The starting design was a 122-residue nanobody against the CRISPR-associated protein Cas2 from Bacillus. All structures and binding effects described here came from computation rather than measurement.

Target sequence: MSNLKMITYVLKKPERYYEDFIKAIKDYETCAKITEFTWFVSTSDSCIRIMDTLKKHIDFNDRLFITEISGVSAWQNIICKT

Starting nanobody: QVQLAESGGGLVQAGGSLRLSCAASGRDYTVIRTGWFRQAPGKERDFVAGIRATGGYTYYADSVKGRFTITRDNYKNTLYLQMDSLKPEDTAVYYCKGLFESKSTGSAYDVWGQGTLVTVSS

Predicted structure:
Amino acid sequence: MSNLKMITYVLKKPERYYEDFIKAIKDYETCAKITEFTWFVSTSDSCIRIMDTLKKHIDFNDRLFITEISGVSAWQNIICKT
Amino acid sequence: QVQLAESGGGLVQAGGSLRLSCAASGRDYTVIRTGWFRQAPGKERDFVAGIRATGGYTYYADSVKGRFTITRDNYKNTLYLQMDSLKPEDTAVYYCKGLFESKSTGSAYDVWGQGTLVTVSS
Repeated sequence: MSNLKMITYVLKKPERYYEDFIKAIKDYETCAKITEFTWFVSTSDSCIRIMDTLKKHIDFNDRLFITEISGVSAWQNIICKT
Repeated sequence: QVQLAESGGGLVQAGGSLRLSCAASGRDYTVIRTGWFRQAPGKERDFVAGIRATGGYTYYADSVKGRFTITRDNYKNTLYLQMDSLKPEDTAVYYCKGLFESKSTGSAYDVWGQGTLVTVSS
């Protein structure tokens, strides 16, 4: 039902090693970077399908979590300006 | 369909060395990454070492850094783990793992080997 998904991660290596990972997130129809390690995306893809797409671009010891979002949110100093 | 087969396990005294091998068989795939995991009795399977197919970038669990070396022979399609300065706590079944992409479907999939036992005696 929800098209809004949260993607959050812990990547063990320097940022330059994950350019393809970030590109894969940005390739979603609508995406917004919320914090340094958290994005919202709007997509009809399931969380499992998003995981399968993104896991190609990380290492075996990296962490990745994806969930559907609904309801009320609150924030302070989020990154997204567009 | 890819199959992974480990070899090189055995009994070794503390301070010794072993080299594990993992041969990949099958056709019509590209390798995204490969690595080693281990499972000690009564414990979960833990990451040991990994290597990316592109660039050959290697990465290790903290517990094995400086003692273990992962390498890959692209010609033989074989993954290696050189284990030096072995300790009794390295005793485990060692598993090869790979993430592969089917050339025909583009789908990515994980494959595990059957495991090889390494026993380090004091």

Numbering runs sequentially along each chain, not by an antibody scheme, and every replacement was in the nanobody.

The nanobody sat over a target loop running from I58 to D62 and the helix just before it. Its framework residues F37 and F47, along with K97 of CDR3, gathered around target F60. In CDR1, I32 lay against target K56, while R33 hydrogen-bonded to the backbone of target K55 and I58. In CDR2, R52 formed a salt bridge with target D59, Y57 rested on target K13 and Y17, and Y59 lay along the loop. E101 and D110 of CDR3 paired with target K56 and K55, respectively.

## Round 1: positions 97 and 108

Given K97->V and A108->V, both in CDR3, predicted binding rose. V97 still touched target F60, and probably suited that aromatic ring better than a charged lysine. Where A108 had met only target K56, the larger valine also reached D52 and K55 on the helix. The nanobody's G106 lost its backbone hydrogen bond to K56. Either valine could have driven the gain, and both were carried forward.

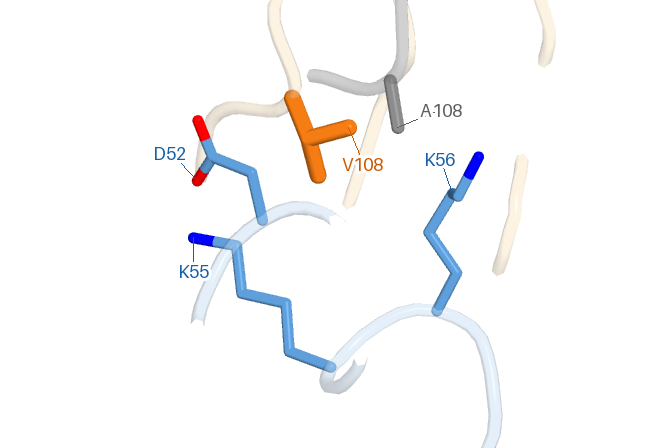
A108->V beside target D52, K55 and K56, with the old side chain in gray, the new one in orange and target residues in blue. Dashes in these pictures mark polar contacts in a single prediction; the text goes by what most predictions agree on, which may be fewer bonds.

## Round 2: positions 57 and 59

The Y57->V, Y59->S variant's modelled engagement with the target intensified. In the running best, Y57 had no longer held a steady contact, whereas valine settled against target K13 and Y17. Serine gave up the tyrosine's packing along the loop and its bond to the target F60 backbone, but hydrogen-bonded to target K13 and D59. The nanobody's T58 backbone also bonded to K13. Smaller side chains may have let CDR2 fit more closely, and both were kept.

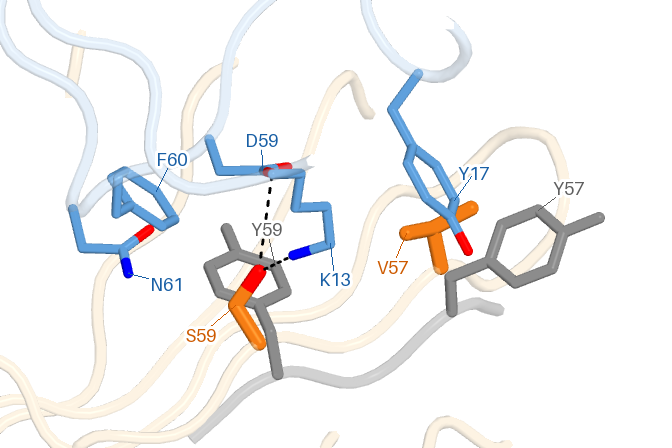
Y59->S and Y57->V with target K13, Y17, D59, F60 and N61.

## Round 3: positions 59 and 98

The S59->R, G98->Y variant was predicted to bind far less strongly than the running best. Arginine gained a salt bridge with target D59 and a hydrogen bond to Y18, but brought positive charge close to target K13. V57 lost its packing and R52 its bond to the target Y17 backbone, suggesting that CDR2 had been disturbed. Y98 in CDR3, like the glycine, only grazed target F60.

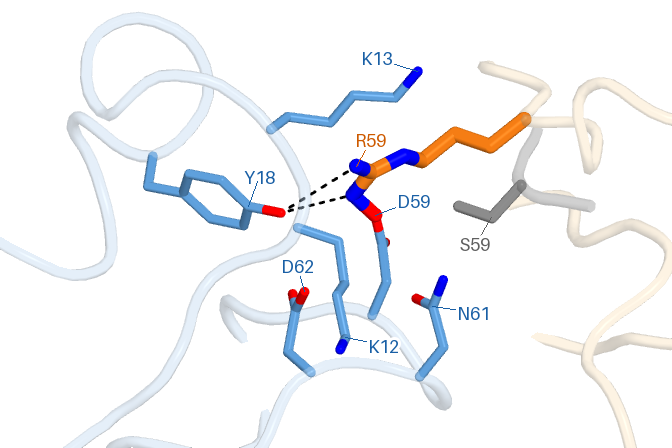
S59->R among target K12, K13, Y18, D59, N61 and D62.

## Round 4: positions 59 and 110

With S59->N and D110->S, computed binding dropped sharply. Asparagine lay against target D59 and bonded to N61, abandoning the serine's hydrogen bonds to K13 and D59. In CDR3, S110 lost the salt bridge to target K55 and found no lasting partner. Either loss could have been responsible.

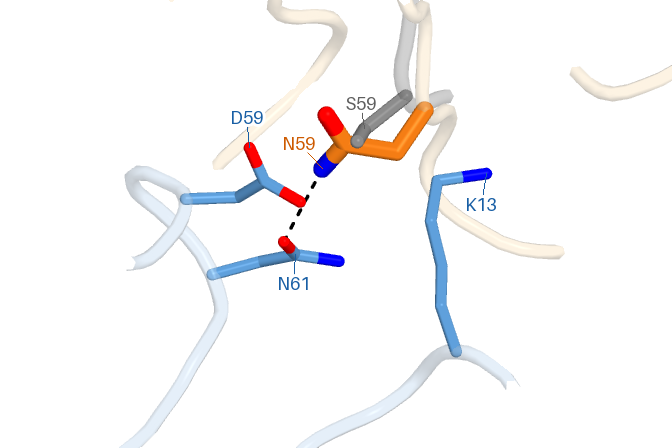
S59->N near target K13, D59 and N61.

## Round 5: positions 58 and 101

For the T58->Y, E101->Y variant, predicted engagement faded. Position 58 in CDR2 bonded to target K13 through its backbone, and continued to do so as tyrosine. Y101 in CDR3 lost the salt bridge with target K56 and made no steady contact, which was the likelier cost.

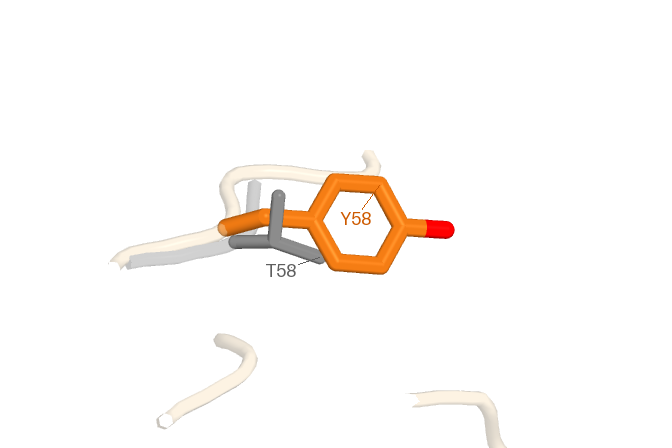
T58->Y, with no target residue close enough to be drawn.

## Round 6: positions 33 and 97

The R33->Y, V97->L variant appeared in the model to bind much less strongly than the running best. It could not be placed reliably on the target, so its contacts were unknown. Tyrosine may have been unable to reproduce the bonds from R33 to the target K55 and I58 backbone, or leucine may have fitted poorly where V97 met target F60.

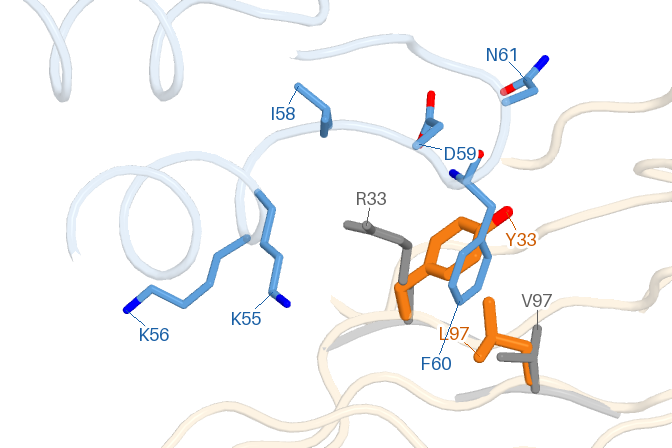
R33->Y and V97->L laid onto the earlier design's pose, with target K55, K56, I58, D59, F60 and N61.

## Round 7: positions 52 and 98

Given R52->H and G98->R, predicted binding fell steeply. Histidine hydrogen-bonded to target D59 and the I58 backbone, but lacked the arginine's salt bridge and its bond to the Y17 backbone. V57 also slipped off target K13. Where G98 had brushed target F60, arginine made no stable contact. The shorter, mostly neutral histidine was plausibly a poorer partner for D59, though R98 may also have hurt.

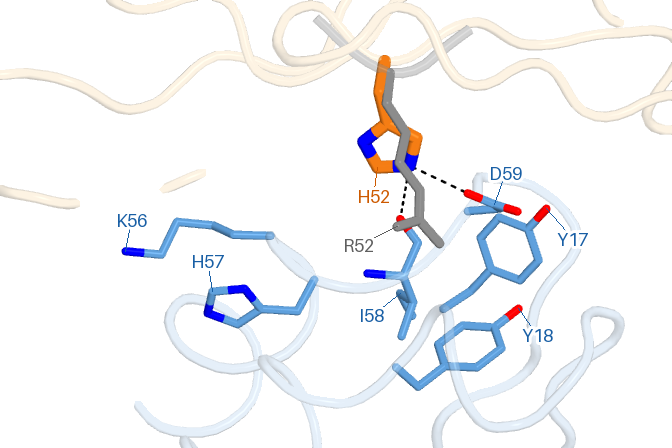
R52->H with target Y17, Y18, K56, H57, I58 and D59.

## Round 8: positions 52 and 108

The R52->H, V108->Q variant's computed engagement weakened greatly, and no dependable binding arrangement emerged. It lacked both the arginine that paired with target D59 and the valine that lay on target D52, K55 and K56. A second large loss with H52 pointed toward a need for arginine, without clearing the polar Q108.

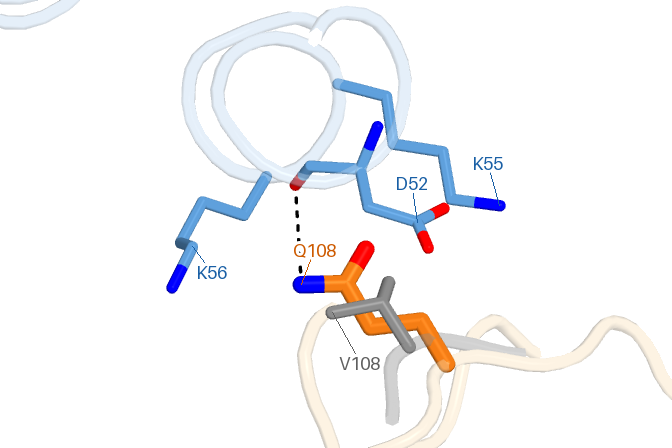
V108->Q beside target D52, K55 and K56.

## Round 9: positions 35 and 57

The G35->R, V57->A variant was expected to bind far more weakly than the running best, and its position on the target was uncertain. G35 in CDR1 had just skimmed target F60, so a long, charged side chain may have crowded that ring. Alanine also offered less surface than valine to target K13 and Y17.

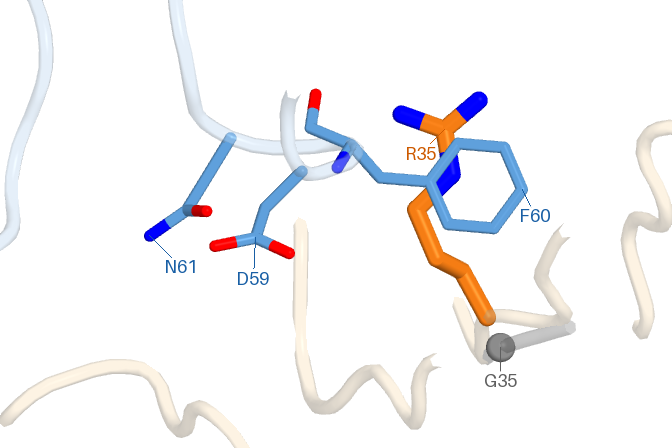
G35->R laid onto the earlier design's pose, near target D59, F60 and N61.

## Round 10: positions 32 and 34

With I32->D and T34->I in CDR1, modelled binding dropped a long way, leaving no trustworthy pose. I32 had rested on target K56, while T34 had scarcely touched target F60. Aspartate might have been expected to attract the lysine, but it removed a nonpolar surface that could cover the lysine's hydrocarbon stem. The part played by I34 was unclear.

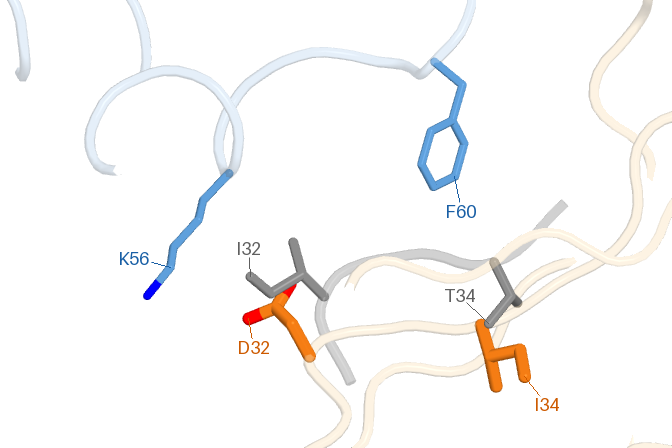
I32->D and T34->I with target K56 and F60.

## Round 11: positions 59 and 101

The S59->E, E101->D variant's predicted engagement declined. D101 preserved the salt bridge with target K56. E59 touched target N61, but lost the serine's hydrogen bonds and put negative charge near target D59 and D62, making it the more probable cause.

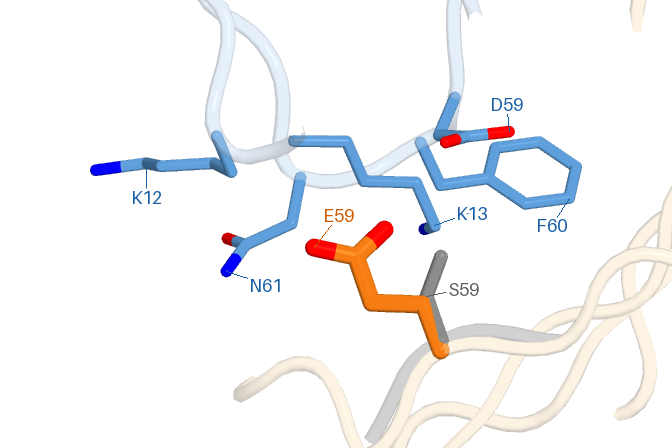
S59->E among target K12, K13, D59, F60 and N61.

## Round 12: positions 33 and 57

By prediction, the R33->W, V57->A variant bound much less strongly than the running best, and it had no convincing placement. A rigid ring probably could not reach the target K55 and I58 backbone as arginine had. Alanine again trimmed the side chain facing target K13 and Y17, so the two effects could not be separated.

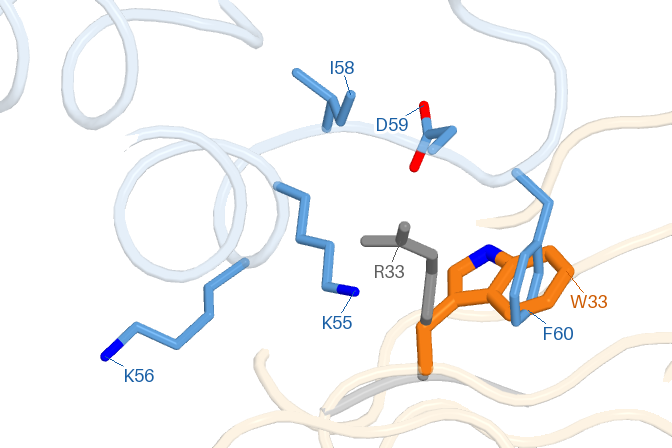
R33->W laid onto the earlier design's pose, with target K55, K56, I58, D59 and F60.

## Round 13: positions 33 and 52

Given R33->D and R52->N, computed binding fell heavily, and the model found no reliable complex. Both arginines had donated hydrogen bonds to the target backbone, and R52 had paired with target D59. The shorter side chains probably could not span those gaps, and D33 may have been repelled by D59.

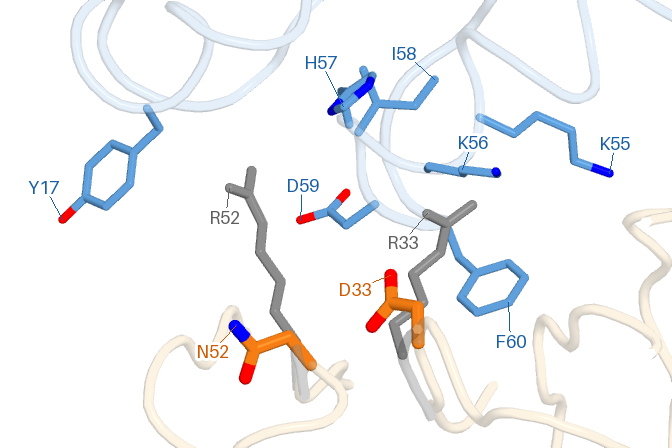
R33->D and R52->N with target Y17 and K55 through F60.

## Round 14: positions 59 and 97

For the S59->L, V97->S variant, modelled engagement faded severely. Leucine lay against target K13, D59 and N61, but its side chain could not hydrogen-bond to them. S97 hardly reached target F60, which valine had packed against. The pair seemed to have put a greasy residue in a polar site and a polar residue in a greasy one.

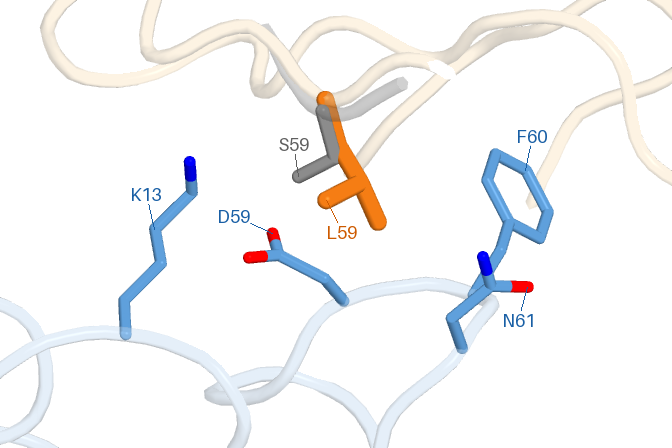
S59->L with target K13, D59, F60 and N61.

## Round 15: positions 32 and 33

The I32->W, R33->K variant was predicted to bind more strongly than the running best. Lysine retained the bonds to the target K55 and I58 backbone and the contact with F60, though it no longer touched D59. Tryptophan stayed on target K56, where its broad ring could plausibly cover more of the lysine. Elsewhere, L99 gained contact with target K56 and S59 packed against target D59, while V108 drew away from K55 and K56. Neither replacement was tried alone, and both were carried forward.

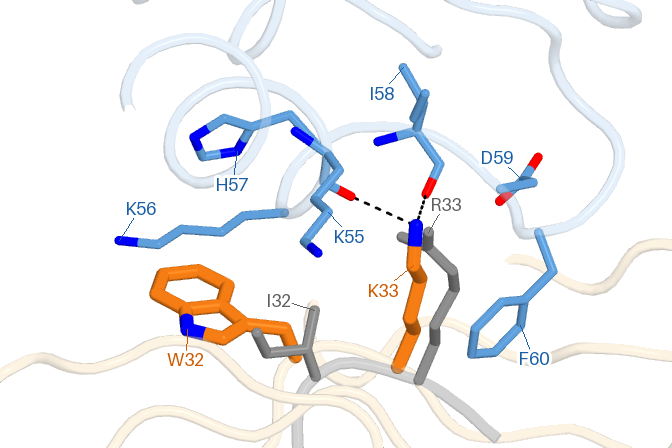
R33->K and I32->W with target K55 through F60.

## Round 16: positions 97 and 108

With V97->Y and V108->N, predicted binding dropped. Tyrosine still met target F60, and asparagine exchanged the valine's packing on target D52 for a hydrogen bond to its backbone. R52 picked up contacts with target H57, but S59 lost its bonds to target K13 and D59, perhaps because the nanobody had shifted.

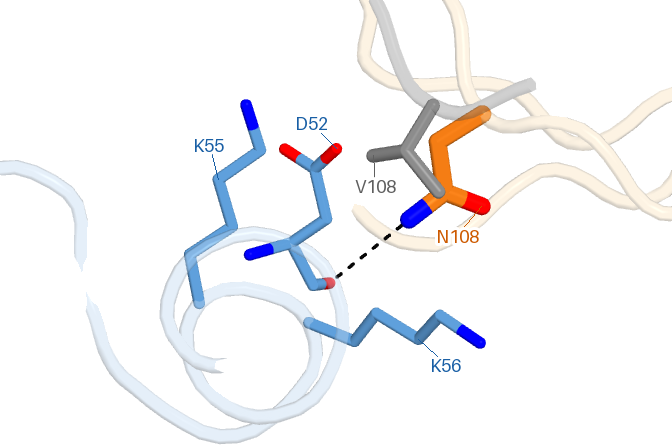
V108->N beside target D52, K55 and K56.

## Round 17: positions 58 and 97

The T58->Q, V97->Y variant's computed engagement weakened. Q58 kept the backbone bond to target K13, Y97 remained on target F60, and R52 again reached target H57. The contacts did not explain the decline, although its recurrence with Y97 suggested that the ring was too bulky.

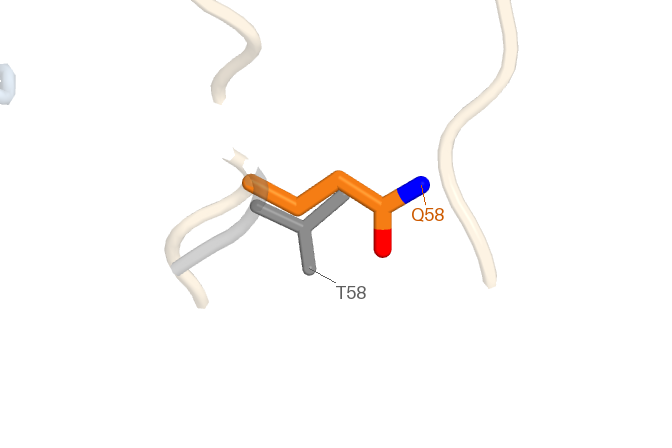
T58->Q, which had no target residue near enough to draw.

## What the target wanted

The best design overall came from round 15 and carried I32->W, R33->K, Y57->V, Y59->S, K97->V and A108->V. It was predicted to bind far better than the starting nanobody, with a confidently modelled interface.

Final nanobody: QVQLAESGGGLVQAGGSLRLSCAASGRDYTVWKTGWFRQAPGKERDFVAGIRATGGVTSYADSVKGRFTITRDNYKNTLYLQMDSLKPEDTAVYYCVGLFESKSTGSVYDVWGQGTLVTVSS

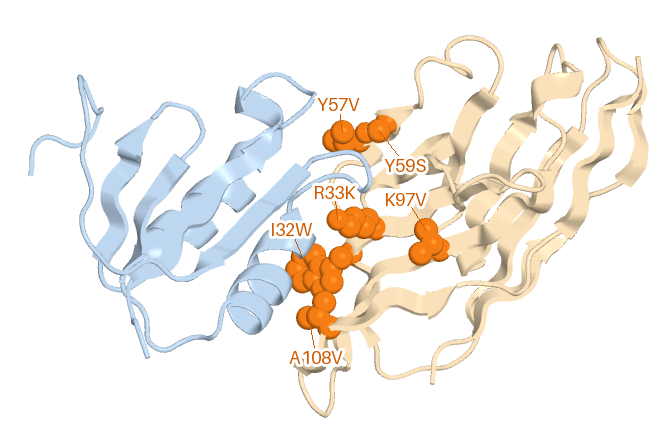
The whole final complex, with the target in pale blue, the nanobody in pale orange and side chains that differ from the start as orange spheres.

Because replacements came in pairs, preferences at single positions remained inferences. The predictions favored a nonpolar pocket around target F60, built from F37, F47 and a compact valine at 97. Along the target helix, they favored a long, positive side chain at 33 to bond to the backbone, W32 and L99 against K56, an acid at 101 to pair with that lysine, and valine at 108 against D52. In CDR2, they favored arginine at 52 for target D59 and the Y17 backbone, valine at 57 against target K13 and Y17, and a small serine at 59 linking target K13 and D59.

The predictions went against variants with aromatic or acidic residues at 33, shorter side chains at 52, alanine at 57, or polar residues at 108. The same held for large side chains in place of G35 or G98, and for anything bigger than serine at 59, where either charge met a like charge on the target.